# Side-chain changes in an antibody Fv against a glutaredoxin domain

The starting design is an antibody Fv modelled against a glutaredoxin domain-containing protein from Oceanospirillaceae. It lays CDR-H3 across several target loops while the light chain meets an acidic helix. Every structure and binding effect here comes from computation, and none has been measured.

Target: MTQYVLNRLIKVVAMMSVLFSVHGMAQEPLQAKTVQVESEVILFSAEWCGYCKKAKQFLNENDIKFTELDLDKSDDNIDRFEAAGGEGIPYLVVGEQKLAGFDKKDYVKVFRL

Starting design: VH: EVQLLESGGGLVQPGGSLRLSCAASGFTVEDGLMAWVRQAPGKGLEWVSRIFGPNDNIHYADSVKGRFTISRDNSKNTLYLQMNSLRAEDTAVYYCAGGFIPDRGDGSYQAYRGMKHWGQGTLVTVSS VL: DIQMTQSPSSLSASVGDRVTITCRASQSIGSRLAWYQQKPGKAPKLLIYKASILHTGVPSRFSGSGSGTEFSLTISGLQPDDFATYYCQQQSLRGTTFGQGTKVEIK

In silico complex, binder last:
Amino acid sequence: MTQYVLNRLIKVVAMMSVLFSVHGMAQEPLQAKTVQVESEVILFSAEWCGYCKKAKQFLNENDIKFTELDLDKSDDNIDRFEAAGGEGIPYLVVGEQKLAGFDKKDYVKVFRL
Amino acid sequence: EVQLLESGGGLVQPGGSLRLSCAASGFTVEDGLMAWVRQAPGKGLEWVSRIFGPNDNIHYADSVKGRFTISRDNSKNTLYLQMNSLRAEDTAVYYCAGGFIPDRGDGSYQAYRGMKHWGQGTLVTVSS
Amino acid sequence: DIQMTQSPSSLSASVGDRVTITCRASQSIGSRLAWYQQKPGKAPKLLIYKASILHTGVPSRFSGSGSGTEFSLTISGLQPDDFATYYCQQQSLRGTTFGQGTKVEIK
Repeated sequence: MTQYVLNRLIKVVAMMSVLFSVHGMAQEPLQAKTVQVESEVILFSAEWCGYCKKAKQFLNENDIKFTELDLDKSDDNIDRFEAAGGEGIPYLVVGEQKLAGFDKKDYVKVFRL
Repeated sequence: EVQLLESGGGLVQPGGSLRLSCAASGFTVEDGLMAWVRQAPGKGLEWVSRIFGPNDNIHYADSVKGRFTISRDNSKNTLYLQMNSLRAEDTAVYYCAGGFIPDRGDGSYQAYRGMKHWGQGTLVTVSS
Repeated sequence: DIQMTQSPSSLSASVGDRVTITCRASQSIGSRLAWYQQKPGKAPKLLIYKASILHTGVPSRFSGSGSGTEFSLTISGLQPDDFATYYCQQQSLRGTTFGQGTKVEIK
């Protein structure tokens, strides 16, 4: 599963050829915006988890698509959580990156916001 | 300090029922992973059931599934084990144990930290 | 359904000895393993969690190692207080299981 993530670095890279001539560029930002890098975003959570609510709020406010795997709703979600190295919730997996707990600064970094 | 106090054990005939209680202090049963663990005379520890989180994520050992029910009363901070259709092999000391305690200070709720807190146990004897 | 097998079932040792108890899981459990000490008539006491992390107040002569399917508990410099039965426990949120126990007796 892949999810589009707003990525300023990719926009910048895609527009590097216009680094000088970006008249307006415009284009640039525009053409760079059509170049999307998708990373699967998975959030392991539970409905009672206050930090999980904060993590979801952050993701929604930044228009980040994600798959929520609630540990209370399925043994398969527990199996995936444990296989991914989860030790607590929220647990965020973004491609190969894994973030334990909700820390706004860490989320800002991983999503390059 | 955390204390867990089991009660409700006793002598019961096969096919009978008992309800065990575990009163907790210094620890909120709603927030934790709570479990019943039993030990037959001269034998090892056997997990019976556990309940986790406010949405009652519950699992049972196969040996008791369909006969035992774990529950809790958060207003009394008490865990229960309703044991029905008792068999001789259910004879054991039953321990209440608590392990997973949410840690809200680091932005997460942590698991896998072992069963830190144990009661002294209550004896259930199933015999005619 | 994860089976935990301890060995040996019992051992005899002297004060000062180094003893090692092993625990094997029927499938990988990562590092989700705890060790307990139990003395007759008493509830178990947590020694180690996450395979190798010493619980607060446990003497440093206790150590744990392993991951996946094979784990060990080592007591370096056995003391009189250490003669007890030891249990491993896999800690999956799906359900937990204990090993059958290892009794450590004075020689």

Numbering runs sequentially along each chain. H: and L: mark the heavy and light chains, and residues without a prefix belong to the target.

In CDR-H3, H:Gly107, H:Tyr109 and H:Ala111 pair backbone to backbone with Phe102, Ile89 and Glu87, respectively, and H:Arg104 lies against Tyr51. CDR-H2 sits by Trp48, Leu71, Asp72 and Asp75. Along the helix, L:Arg94 forms a salt bridge with Asp79, while L:Arg32, L:Ser92, L:Leu93 and H:Tyr112 gather around Glu82. L:Lys50 pairs with Glu87 in the following loop.

## H:p.Tyr112Trp

With tryptophan at this CDR-H3 position, computed binding goes down. The tyrosine lies against Phe81, Glu82 and Glu87 and hydrogen-bonds to Glu82, whereas tryptophan keeps only the Glu87 contact. The bulkier indole probably cannot reproduce the placement of the phenol ring and its hydroxyl.

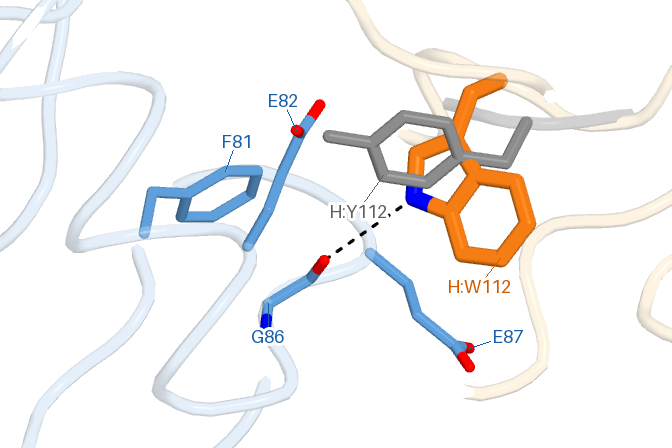
H:p.Tyr112Trp beside Phe81, Glu82, Gly86 and Glu87, with the old side chain gray, the new one orange and target residues blue. Dashes in these pictures mark polar contacts in a single prediction; the text follows the consensus of the predictions, so the two can differ.

## L:p.Ser92His

Histidine in CDR-L3 is computed to be strongly unfavorable. The serine hydrogen-bonds to Glu82, but histidine bonds to Asp75 instead, toward the other end of the helix. A ring may be too large for the crowded space around Glu82.

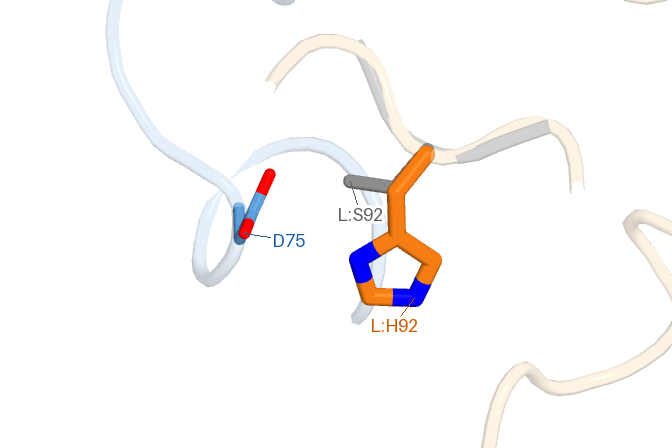
L:p.Ser92His near Asp75, with the old binder superimposed on the new pose.

## H:p.Asn57Ile, H:p.Ser108Gln and L:p.Leu93Glu

This candidate ranks far lower, and its placement on the target is uncertain. Isoleucine cannot make the side-chain hydrogen bonds that H:Asn57 offers to Asp72 and the Leu71 backbone. Glutamine lengthens H:Ser108, which only skims Tyr51, Ile89, Pro90 and Gly101. Glutamate replaces the hydrophobic contact between L:Leu93 and Ile78 with negative charge beside an acidic helix. Any of these could contribute.

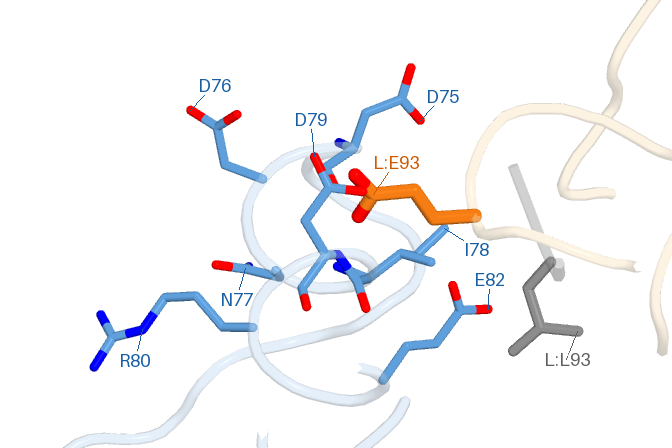
L:p.Leu93Glu beside Asp75 through Arg80 and Glu82, with the variant superimposed on the earlier pose.

## H:p.Pro54Tyr, H:p.Asn55Arg and H:p.Tyr109Ile

Together, these substitutions make the modelled interaction weaker. In CDR-H2, H:Tyr54 keeps proline's contact with Trp48 and adds a backbone hydrogen bond to Asp72, but H:Arg55 gives up asparagine's Asp72 contact without finding a lasting partner. H:Ile109 touches Trp48 and Ile89, losing tyrosine's contacts with Cys49 and Tyr51 and its backbone pairing with Ile89. L:Arg32 also loses its bond to the Glu82 backbone, so the cost is hard to assign.

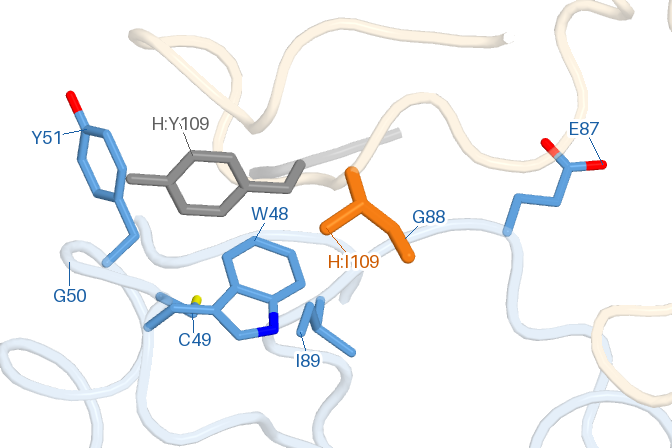
H:p.Tyr109Ile among Trp48 through Tyr51 and Glu87 through Ile89.

## H:p.Ser108Asn, H:p.Tyr109Asn and L:p.Leu93Ala

Computed binding drops sharply for this combination, which has no reliably predicted pose. H:Ser108 has only glancing contacts to lose, but H:Tyr109 covers Trp48, Cys49 and Tyr51, and L:Leu93 covers Ile78. Removing hydrophobic surface from both patches is a plausible cause, though the individual effects are unresolved.

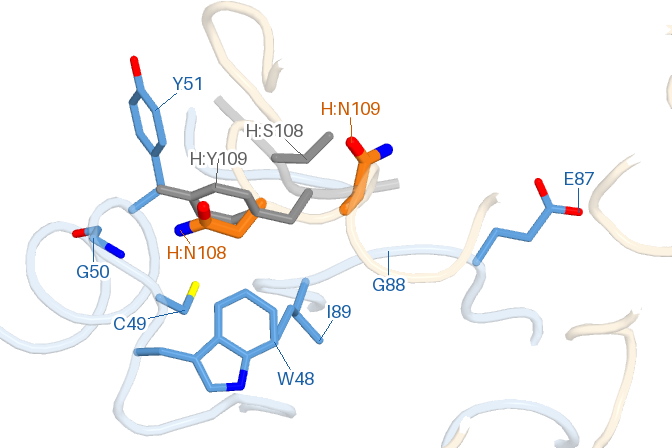
H:p.Tyr109Asn and H:p.Ser108Asn with Trp48 through Tyr51 and Glu87 through Ile89.

## L:p.Arg94Leu

Leucine at this CDR-L3 position is expected to hurt badly. Arginine stretches along Asp75, Ile78 and Asp79 and forms a salt bridge with Asp79. Leucine has neither that reach nor that charge, and the Fv no longer settles convincingly on the target. The arginine appears to anchor the light chain to the helix.

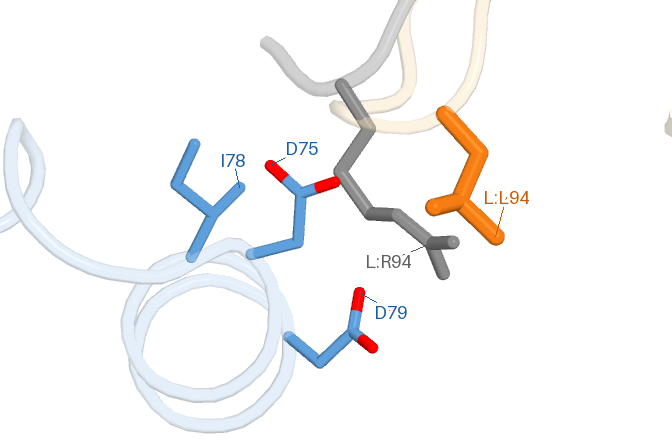
L:p.Arg94Leu near Asp75, Ile78 and Asp79, with the variant superimposed on the earlier pose.

## H:p.Phe52Leu, H:p.Phe100Tyr and H:p.Gln110Arg

This set is computed to be unfavorable. H:Leu52 loses phenylalanine's faint contacts with Trp48 and Asp72, and position H:100 stays off the target. Where H:Gln110 brushes Glu87 and Gly88, arginine only brushes Glu87, forming no salt bridge. Elsewhere, H:Asn55 gains a hydrogen bond to Asp72, and L:Lys50 loses its packing against Glu87. These small shifts do not clearly explain the result.

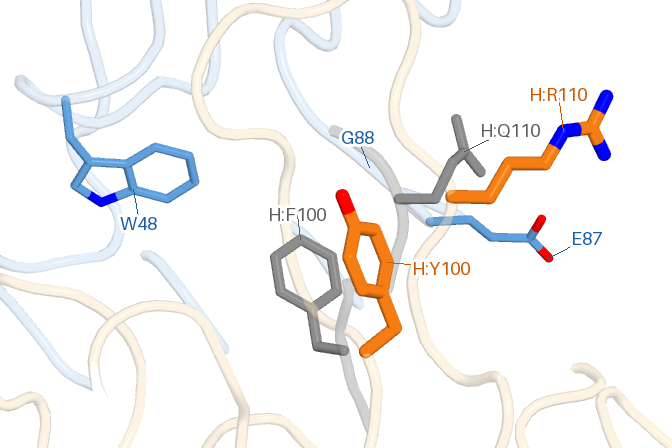
H:p.Gln110Arg and H:p.Phe100Tyr with Trp48, Glu87 and Gly88.

## L:p.Arg32Ala

The modelled interaction gets much weaker with alanine in CDR-L1. Arginine rests against Glu82, pairs with its carboxylate and hydrogen-bonds to its backbone, while alanine makes no persistent contact. H:Tyr112 also loses its packing against Glu82, and H:Asn57 its bond to Leu71, suggesting that this arginine helps position the whole Fv.

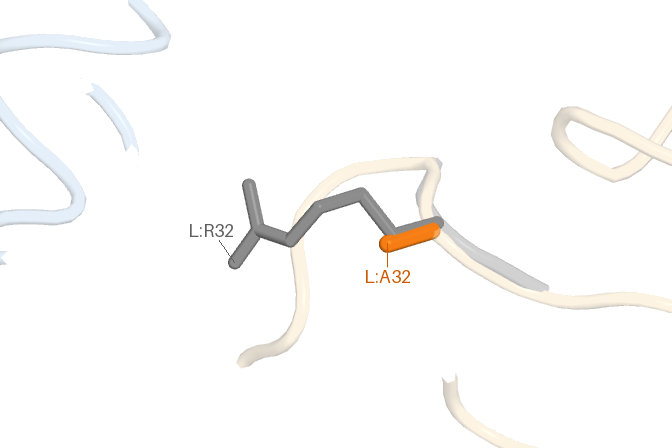
L:p.Arg32Ala with the old binder superimposed on the new pose and no target residue close enough to draw.

## H:p.Asn55Arg, H:p.Ile101Tyr and H:p.Gly105Asp

Computed binding goes up, and this candidate becomes the working design. H:Arg55 trades asparagine's Asp72 contact for a salt bridge with Glu47. Position H:101 remains off the target, and H:Asp105 loses glycine's slight touch on Tyr51. The salt bridge is an appealing explanation, but it is not isolated, and the same arginine finds no partner alongside H:Tyr54 and H:Ile109.

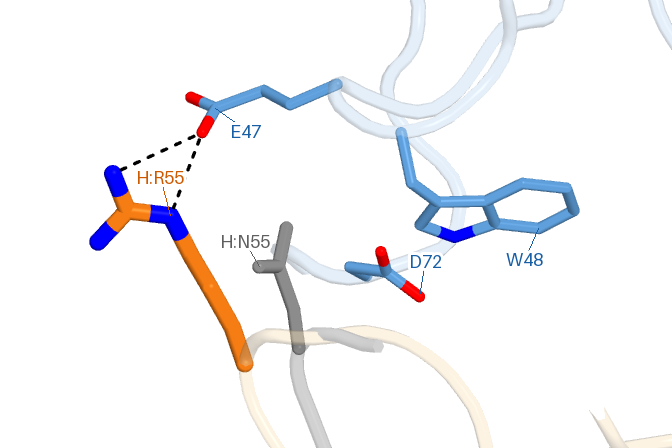
H:p.Asn55Arg beside Glu47, Trp48 and Asp72.

## H:p.Tyr112Asn

Asparagine here ranks far below the working design. Like tryptophan, it keeps only Glu87, losing tyrosine's packing against Phe81 and Glu82 and the Glu82 hydrogen bond. With both a larger and a smaller residue faring worse, the site seems to favor tyrosine's particular shape and reach.

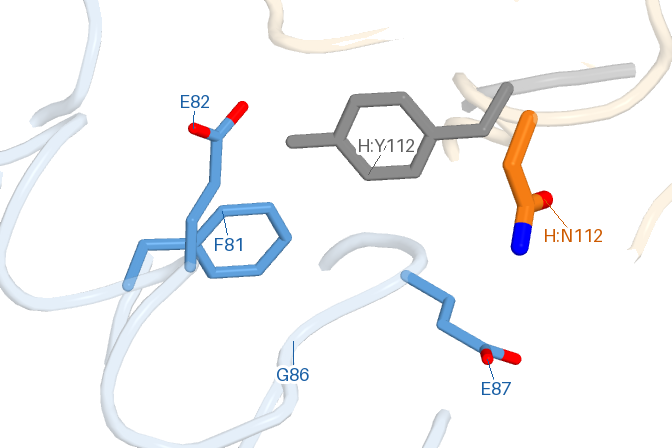
H:p.Tyr112Asn beside Phe81, Glu82, Gly86 and Glu87.

## H:p.Phe52Tyr, H:p.Arg104Asn and L:p.Arg32Tyr

These substitutions are expected to hurt as a group. At H:52, a faint contact moves from Asp72 to Ile78. H:Arg104 only grazes Tyr51 in the working design, and asparagine loses even that. L:Tyr32 touches Glu82 and Gly85 and hydrogen-bonds to the Gly85 and Gly86 backbones, but gives up arginine's salt bridge and hydrogen bond with Glu82.

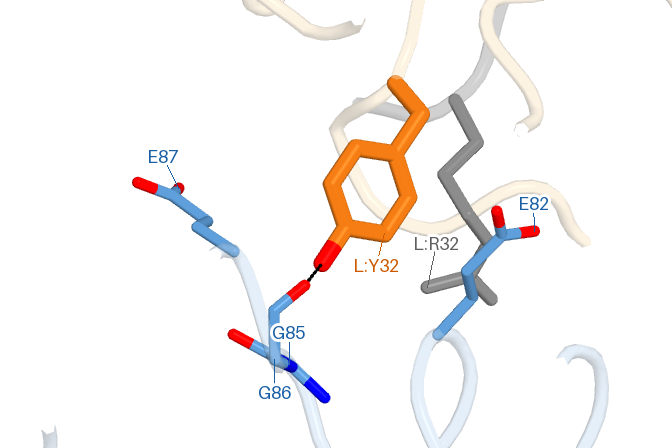
L:p.Arg32Tyr from the combined candidate, beside Glu82, Gly85, Gly86 and Glu87.

## L:p.Arg32Tyr

On its own, this substitution sends computed binding steeply down. Tyrosine still rests against Glu82 and bonds to the Gly86 backbone, which apparently cannot replace arginine's polar hold on Glu82. The milder loss in the preceding combination may reflect the added Gly85 contacts, but that is uncertain.

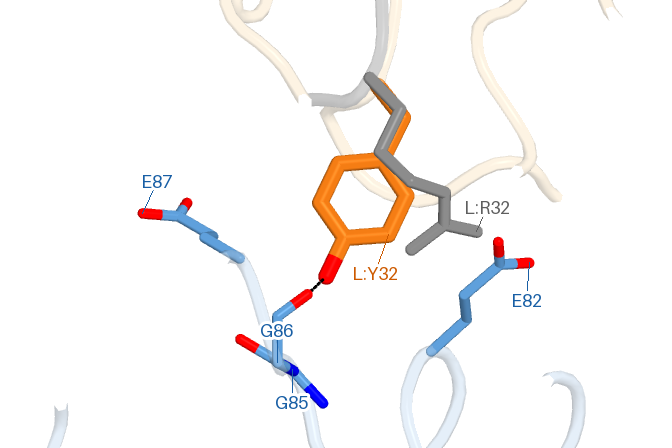
L:p.Arg32Tyr alone, beside Glu82, Gly85, Gly86 and Glu87.

## L:p.Arg32Leu

Leucine is also computed to be very unfavorable. It preserves packing against Glu82 but can form neither the salt bridge nor the hydrogen bond. Taken with alanine and tyrosine, this suggests that the position needs arginine's charged, hydrogen-bonding tip as well as bulk.

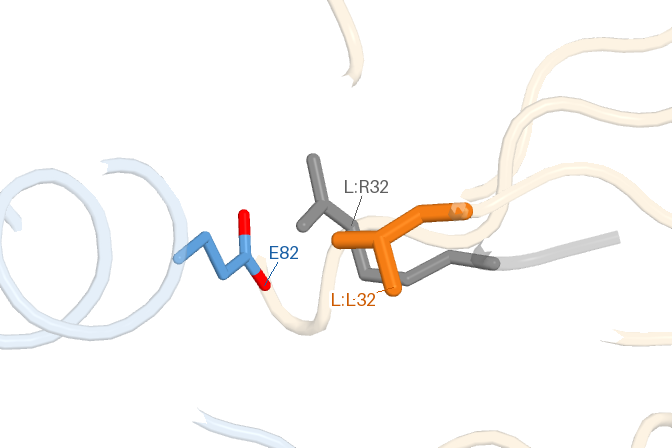
L:p.Arg32Leu next to Glu82.

## L:p.Ser92Tyr

The modelled interaction gets weaker with tyrosine here. The ring contacts Glu82 but loses serine's hydrogen bond to it. L:Arg32 gains a bond to the Gly86 backbone, while L:Lys50 stops packing against Glu87. As with histidine, a large side chain seems less able than a short hydroxyl to bond with Glu82.

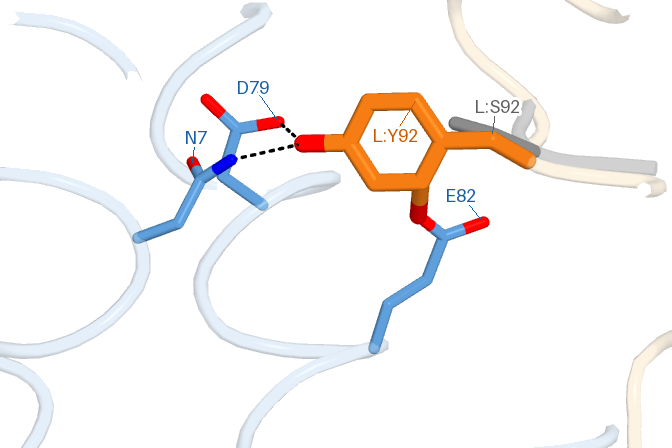
L:p.Ser92Tyr with Asn7, Asp79 and Glu82.

## H:p.Ala111Leu

Leucine at this CDR-H3 position is expected to help, and it is carried forward. Alanine contributes only backbone pairing with Glu87. Leucine keeps that pairing and adds contacts with Phe81, Gly88 and Ile89, probably filling hydrophobic space that a methyl group leaves open.

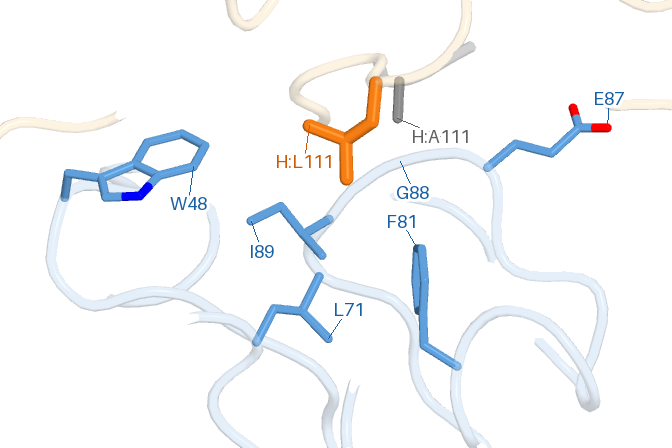
H:p.Ala111Leu among Trp48, Leu71, Phe81, Glu87, Gly88 and Ile89.

## H:p.Tyr109Ile

Computed binding is essentially unchanged, so the working design keeps tyrosine. Isoleucine loses Tyr51 but retains Trp48, Cys49 and the backbone pairing with Ile89. An aromatic ring therefore looks dispensable in this background. The earlier, lower-ranking combination containing this substitution lacks the Cys49 contact and the backbone pairing.

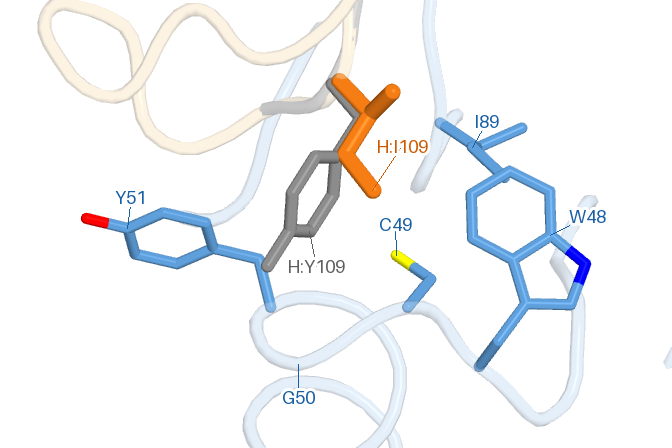
H:p.Tyr109Ile alone, beside Trp48 through Tyr51 and Ile89.

## H:p.Asp106Ser

This CDR-H3 substitution ranks higher and joins the working design. Aspartate has no stable target contact, and serine only grazes Ala100, Gly101 and Phe102, so the contacts explain little. Removing a negative charge, or easing the loop beside H:Gly107, might be responsible.

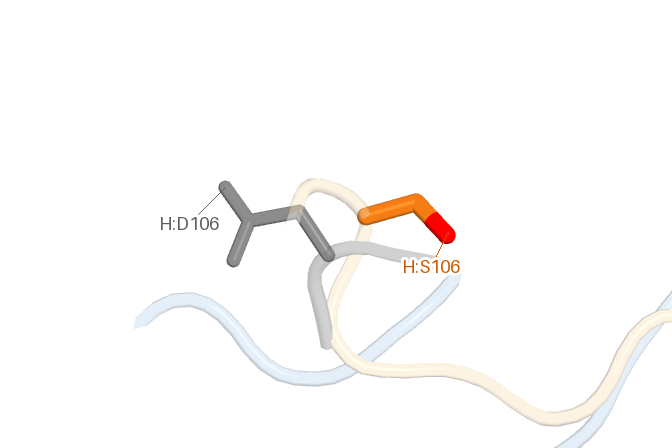
H:p.Asp106Ser, with no target residue close enough to draw.

## The final design

The best design overall carries H:p.Asn55Arg, H:p.Ile101Tyr, H:p.Gly105Asp, H:p.Asp106Ser and H:p.Ala111Leu, with the light chain unchanged. It ranks far above the start, and its interface is predicted with confidence.

Final design: VH: EVQLLESGGGLVQPGGSLRLSCAASGFTVEDGLMAWVRQAPGKGLEWVSRIFGPRDNIHYADSVKGRFTISRDNSKNTLYLQMNSLRAEDTAVYYCAGGFYPDRDSGSYQLYRGMKHWGQGTLVTVSS VL: DIQMTQSPSSLSASVGDRVTITCRASQSIGSRLAWYQQKPGKAPKLLIYKASILHTGVPSRFSGSGSGTEFSLTISGLQPDDFATYYCQQQSLRGTTFGQGTKVEIK

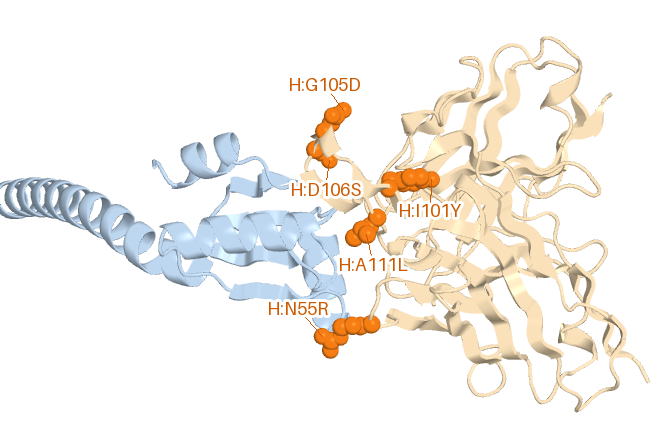
The final complex, with the target pale blue, the binder pale orange and side chains that differ from the start as orange spheres.

## What this target wants from a binder

The predictions favor long, basic side chains and well-placed hydrogen-bond donors along the acidic helix. L:Arg94 pairs with Asp75 and Asp79 in the final model, beside L:Leu93 on Ile78. Glu82 is best served by arginine at L:32, a small hydroxyl at L:92 and tyrosine at H:112. L:Arg32 keeps its packing and its bond to the Glu82 backbone in that model, though not the salt bridge.

Across the loops, the favored arrangement preserves CDR-H3 backbone pairing with Glu87, Ile89 and Phe102 and adds hydrophobic cover: leucine at H:111 against Phe81 and Gly88, and tyrosine or isoleucine at H:109 against Trp48 and Cys49. Serine is preferred to aspartate at H:106. Salt bridges from L:Lys50 to Glu87 and H:Arg55 to Glu47 are also present, although neither is tested alone.

The predictions argue against uncharged replacements at L:32 or L:94, rings at L:92, and either enlarging or shrinking H:Tyr112.